# Nanobody replacements at the interface with a Methylobacterium DUF2135 protein

Target, a DUF2135 domain-containing protein from Methylobacterium (possibly a single domain of it): MRTLAAVCLIALLCAGPATAEDFWSGSKSSLKAAAAAGTQALGEYEAAERAASEAWERLPFAARRAMFVSRKAALYGDYERRPSNVFAPGEPLMSYVEPVGFGYRKAGDTYTFEGTIDFAIKKRSGEVLGEQKAFQSYSLSTHARAREFFLNLTLSLSGAPPGDYVLVFTLNDTVRRASAEVEQPFTIQGEAAQTP

Starting nanobody (VHH): EVQLVESGGGLVQAGGSLRLSCAASGFTFDLDLMGWYRQAPGKQRVVVASINRFFPPYYSNSVKGRFTISRDNAKNTVYLQMNSLKPEDTAVYYCAKRNLLDVDTDGKDNIYWGQGTQVTVSS

Numbering runs sequentially along each chain and follows no antibody scheme. All structures and outcomes here came from prediction, and no affinity was measured.

The site centred on the target strand from Leu151 to Leu155 and the loop after it. In the binder's CDR3, Leu100, Asp102 and Asp104 made backbone hydrogen bonds with target Ser156, Thr154 and Asn152, respectively, much as paired β-strands do. Between them, binder Leu101 and Val103 lay against a hydrophobic surface that included target Ile117, Phe119, Leu153 and Leu155. Binder Asp104 and Asp109 formed salt bridges with target Lys72, while CDR2 placed Phe54 and Phe55 near target Leu129 and Gly130.

Each variant was made from, and compared with, the reference: the best design up to that point.

## Variant 1: D104Q

With D104Q in CDR3, predicted affinity was far lower. Binder Asp104 had paired its charge with target Lys72 and hydrogen-bonded to target Asn152. Glutamine can hydrogen-bond too, but it is longer and neutral. Loss of the salt bridge was a plausible cause, although the variant could not be placed reliably enough to inspect its contacts.

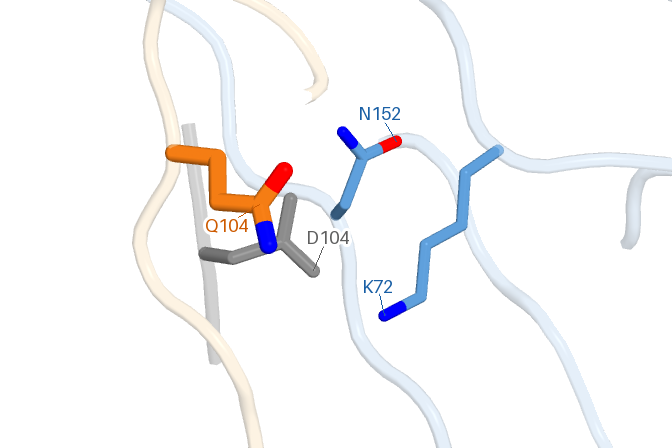
D104Q beside target Lys72 and Asn152, with the old side chain in gray, the new one in orange and target residues in blue. Throughout, dashed lines are the polar contacts of just the one model drawn; the text follows the consensus of the predictions, so the two can differ.

## Variant 2: N99A

N99A in CDR3 improved the modelled interface and became the reference. Binder Asn99 had only grazed target Gln136 and Ser156, and alanine stayed in light contact with Gln136. Elsewhere, binder Asp102 gained a salt bridge to target Lys72, while binder Leu31 and Phe55 lost their packing against target Phe119 and Gly159, respectively. The smaller side chain may have let the loop settle differently.

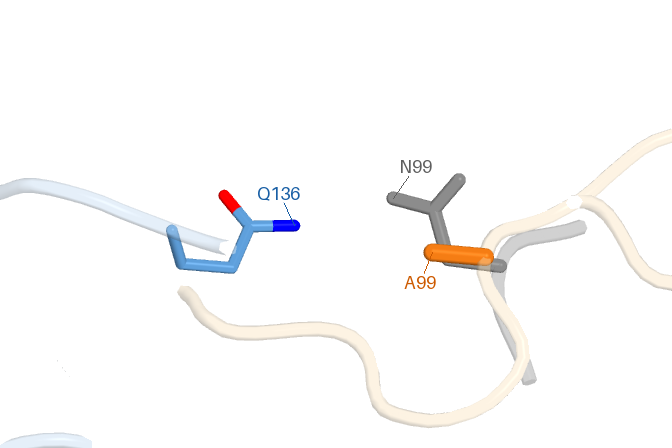
N99A next to target Gln136.

## Variant 3: P56F/L100H

P56F in CDR2 was combined with L100H in CDR3, and the modelled interface deteriorated sharply, leaving no dependable binding geometry. Binder Pro56 had shared a backbone hydrogen bond with target Gly159. Binder Leu100 had bonded likewise to target Ser156 while resting against target Phe119. Removing proline could have loosened CDR2, and histidine is a more polar partner for an aromatic ring, but the effects were not separated.

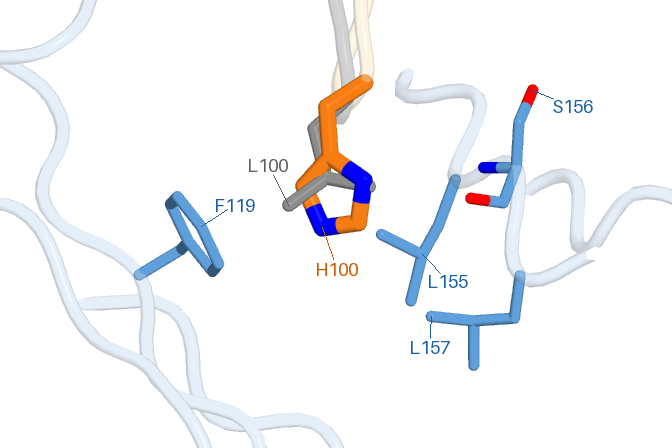
L100H with target Phe119, Leu155, Ser156 and Leu157.

## Variant 4: L101V/D102V

The adjacent CDR3 replacements L101V/D102V gave much lower predicted affinity and no trustworthy complex. Binder Leu101 had reached target Phe119, Phe135, Leu153 and Leu155, a surface that the shorter valine might cover poorly. Binder Asp102 had held target Thr154 through its backbone and target Lys72 through a charge that valine lacks. Either replacement, or both, could have been responsible.

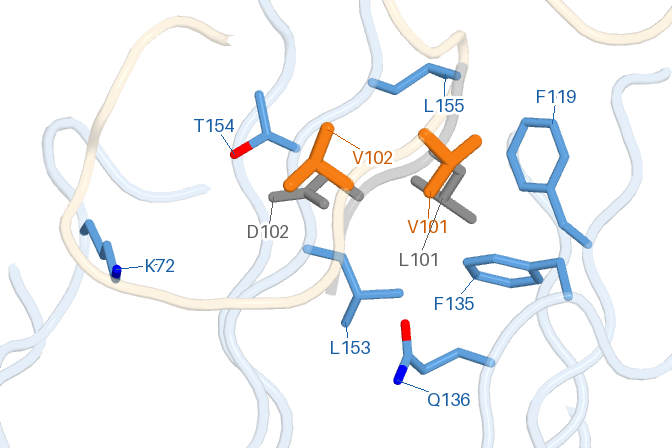
L101V/D102V among target residues including Lys72, Phe119, Phe135, Thr154 and Leu155.

## Variant 5: D32Y

After D32Y in CDR1, predicted affinity was higher, and the replacement joined N99A in the reference. Neither aspartate nor tyrosine touched the target consistently, so direct contacts did not explain the gain. Binder Leu31 exchanged its packing against target Gln132 for a backbone hydrogen bond, and binder Phe54 came to lie against that glutamine, suggesting an indirect effect on the loops. The salt bridge from binder Asp102 to target Lys72 disappeared, so it was apparently dispensable.

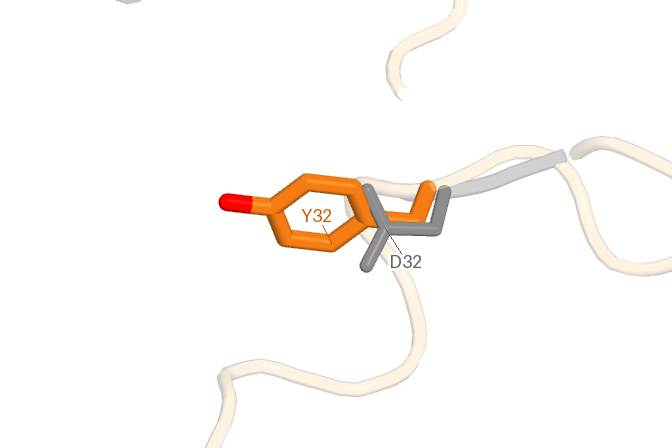
D32Y, with no target residue near enough to be drawn.

## Variant 6: F55H/G107D

F55H/G107D, spanning CDR2 and CDR3, caused a large deterioration of the modelled interface, and the binder's placement became uncertain. Binder Phe55 had sat among target Ile121, Leu129, Leu157 and Ala160, a nonpolar patch probably less suited to histidine. Binder Gly107 had skimmed target Lys72, Ala73 and Asn152. Aspartate there might attract the lysine, but it would also restrict the backbone and add charge to an already acidic loop. Neither replacement was tried alone.

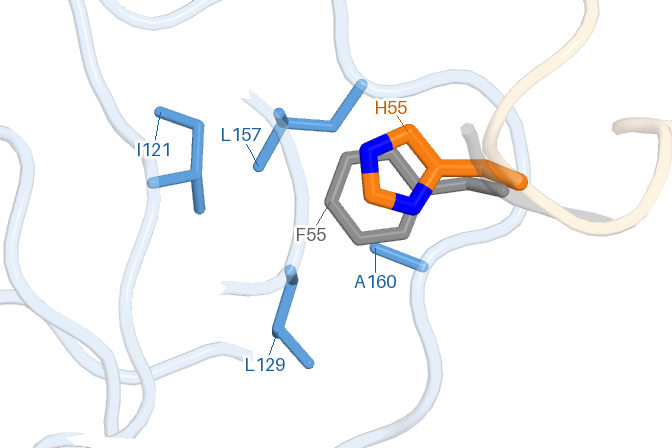
F55H overlaid on the earlier design's pose, with target Ile121, Leu129, Leu157 and Ala160.

## Variant 7: L101F

For L101F in CDR3, predicted affinity was far lower. Binder Leu101 had fitted against target Phe119, Phe135, Leu153 and Leu155, whereas phenylalanine yielded no convincing bound structure. Both side chains are hydrophobic, so the likely difficulty was the size and flat shape of the ring.

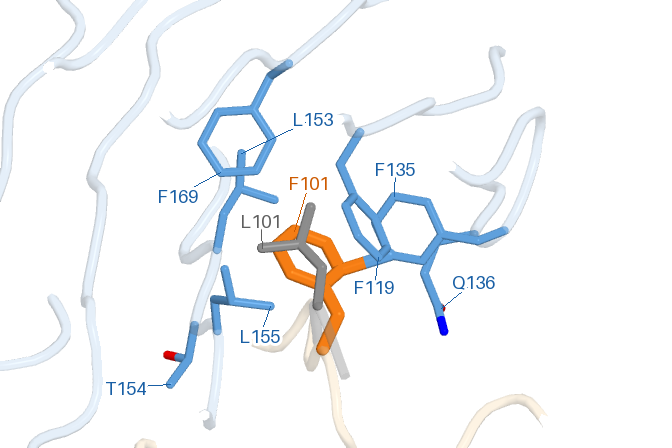
L101F amid target residues including Phe119, Phe135, Leu153, Leu155 and Phe169.

## Variant 8: L33D/D104W

When L33D in CDR1 accompanied D104W in CDR3, the modelled interface deteriorated severely, and new contacts could not be assigned. L33D put a charge where binder Leu33 had leaned on target Ser156. D104W removed a charged partner of target Lys72 and brought bulk to a position that had bonded to target Asn152. The result was consistent with D104Q, though L33D could also have contributed.

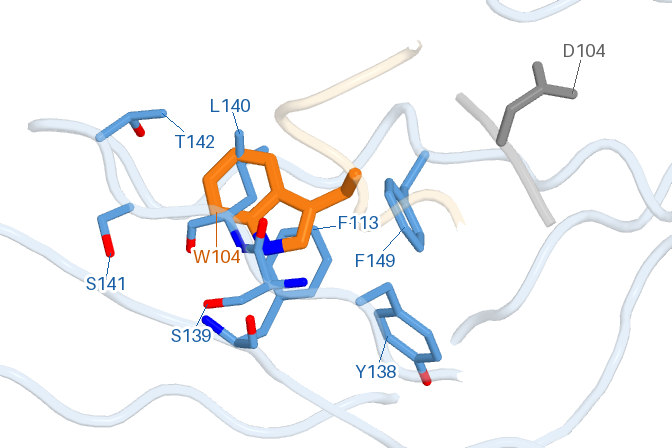
D104W overlaid on the earlier design's pose, with target residues including Phe113, Tyr138, Leu140 and Phe149.

## Variant 9: L31D/L100I

With L31D in CDR1 and L100I in CDR3, the modelled interface improved, and both entered the reference. Binder Asp31 kept the backbone hydrogen bond to target Gln132. Binder Ile100 retained the packing against target Phe119 and the backbone bond to target Ser156, although binder Leu101 lost its packing with target Leu153.

These contacts offered no clear explanation. The β-branched isoleucine may have favored an extended backbone, and aspartate may have suited a position where leucine had stopped packing, but neither could be credited separately.

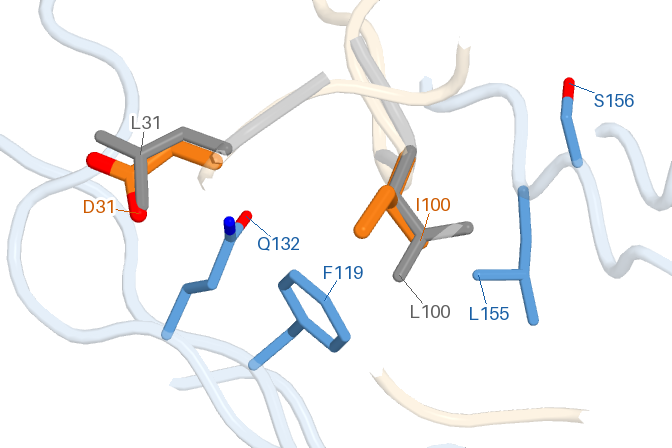
L31D/L100I with target Phe119, Gln132, Leu155 and Ser156.

## Variant 10: D106W

D106W in CDR3 led to lower predicted affinity. Binder Asp106 had brushed target Ala73, Ala74, Phe150 and Asn152, while tryptophan found no lasting contact. Binder Val103 gained a backbone hydrogen bond to target Gln136, but binder Asp104 no longer packed against target Lys72 or Asn152. The large ring seemed to disturb the nearby loop without adding an interaction of its own.

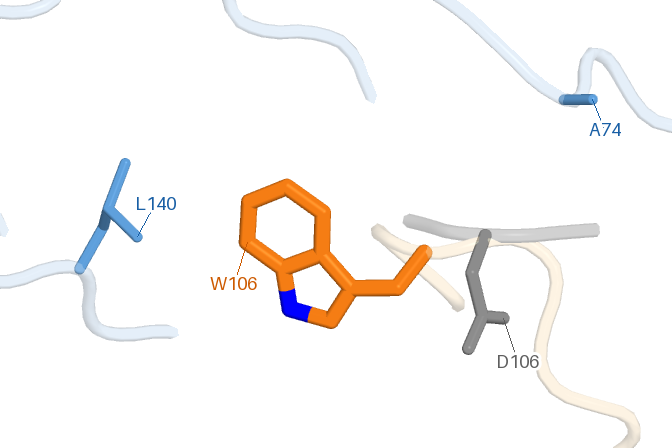
D106W near target Ala74 and Leu140.

## Variant 11: D104Q

D104Q was made again, now in the updated reference, and predicted affinity was lower, though the drop was smaller than before. This time the contacts could be read. Binder Gln104 kept the packing against target Lys72 and Asn152 and the backbone bond to Asn152, but its other hydrogen bond moved to target Thr154.

The salt bridge was gone, as was the backbone hydrogen bond from binder Lys108 to target Lys72. New packing of binder Phe54 against target Phe119 evidently did not compensate. This supported the inference that the charge at position 104 mattered.

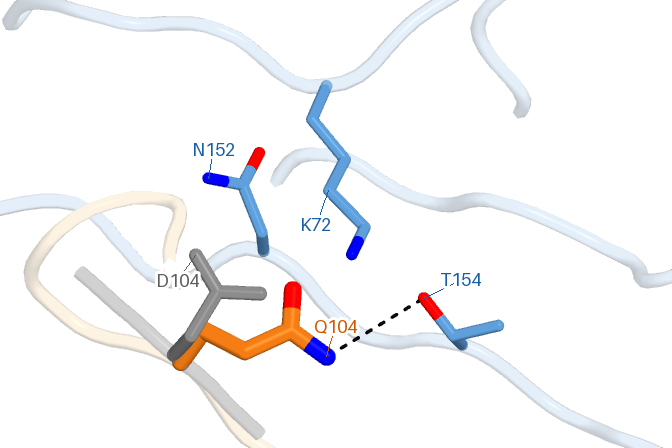
D104Q with target Lys72, Asn152 and Thr154.

## Variant 12: D102H/D104Q

The CDR3 pair D102H/D104Q made the modelled interface deteriorate greatly, with no well-defined complex. Binder Asp102 and Asp104 had paired with the backbone of target Thr154 and Asn152, and both replacements removed negative charge near target Lys72. Since D104Q alone had cost less in this same reference, histidine probably added to the damage, perhaps by disturbing the strand pairing.

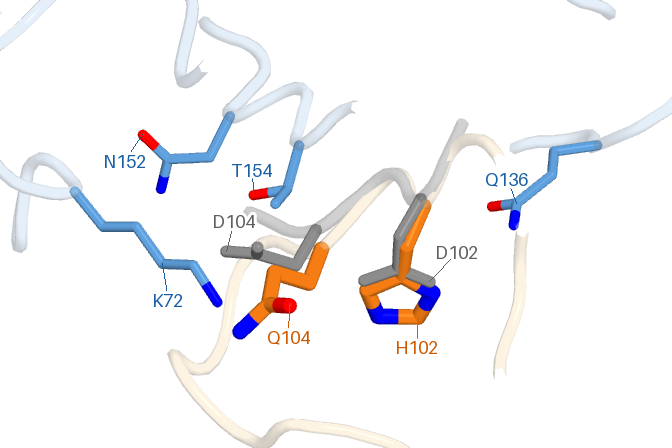
D102H/D104Q beside target Lys72, Gln136, Asn152 and Thr154.

## Variant 13: P57M

Following P57M in CDR2, predicted affinity was much lower, and the binding mode was unresolved. Binder Pro57 had made only glancing contact with target Gly159, too little to explain the loss. Its ring may instead have held the loop in a shape that presented binder Phe55 and Pro56 to the target.

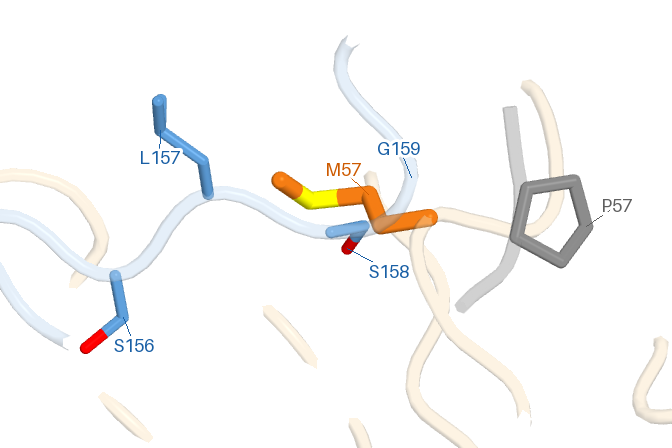
P57M overlaid on the earlier design's pose, with target Ser156, Leu157, Ser158 and Gly159.

## Variant 14: Y58F

Y58F in CDR2 left predicted affinity essentially unchanged, and the reference kept tyrosine. Both rings lay against target Gly90 and Ser158, and phenylalanine also reached target Pro89. The hydroxyl group therefore appeared to contribute little.

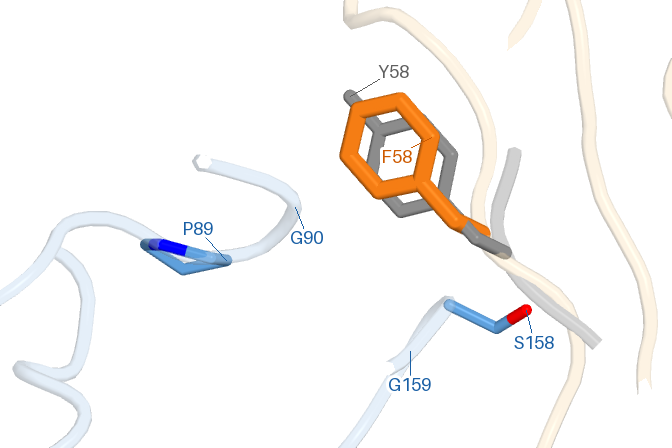
Y58F with target Pro89, Gly90, Ser158 and Gly159.

## Variant 15: D31S/P56T

D31S in CDR1 together with P56T in CDR2 gave far lower predicted affinity and no reliable placement. Binder Asp31 and Pro56 had hydrogen-bonded through their backbones to target Gln132 and Gly159, respectively. Serine and threonine could in principle do the same, so altered loop shape was a possible cause. Both variants that replaced Pro56 fared badly, but each carried another replacement.

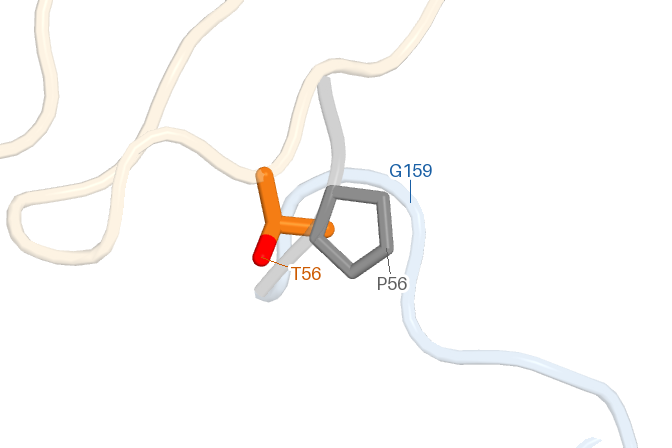
P56T overlaid on the earlier design's pose, beside target Gly159.

## Final design: L31D/D32Y/N99A/L100I

Variant 9 was the best design overall. Its predicted affinity was far higher than that of the starting nanobody, and its interface was modelled with confidence.

Final sequence: EVQLVESGGGLVQAGGSLRLSCAASGFTFDDYLMGWYRQAPGKQRVVVASINRFFPPYYSNSVKGRFTISRDNAKNTVYLQMNSLKPEDTAVYYCAKRAILDVDTDGKDNIYWGQGTQVTVSS

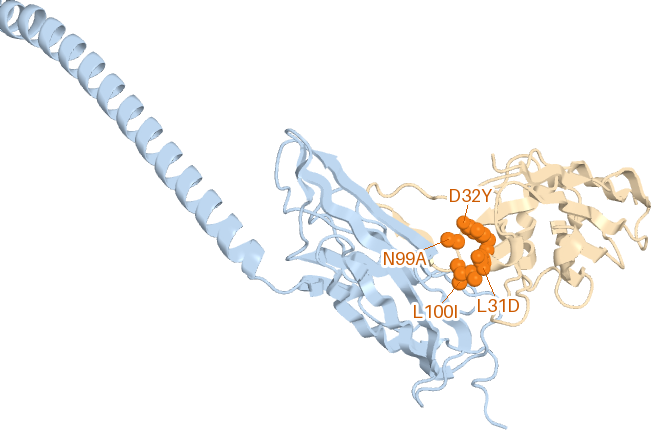
The whole final complex, with the target in pale blue, the binder in pale orange and side chains that differ from the start as orange spheres.

## What this target wants from a binder

The predictions favored an extended CDR3 whose backbone at positions 100, 102 and 104 paired with target Ser156, Thr154 and Asn152. Aliphatic side chains at binder Ile100, Leu101 and Val103 covered the hydrophobic surface around target Ile117, Phe119, Leu153 and Leu155. Aspartate was preferred at binder position 104, where it joined Asp109 in engaging target Lys72. Binder Val103 and Asp109 were never varied, so their roles rested on contacts alone.

In CDR2, the models favored Phe55 on the nonpolar patch around target Leu129 and Leu157, followed by prolines at 56 and 57, although of these only Pro57 was tested alone. Either tyrosine or phenylalanine served at binder position 58. Gains also came from residues with little or no target contact, namely binder Ala99 and Tyr32.

The predictions argued against neutralizing binder Asp104, replacing Pro57, or introducing a bulky aromatic ring at 101 or 106. With less certainty, because the evidence came from paired replacements, they also disfavored shortening Leu101 or placing histidine at 55, 100 or 102.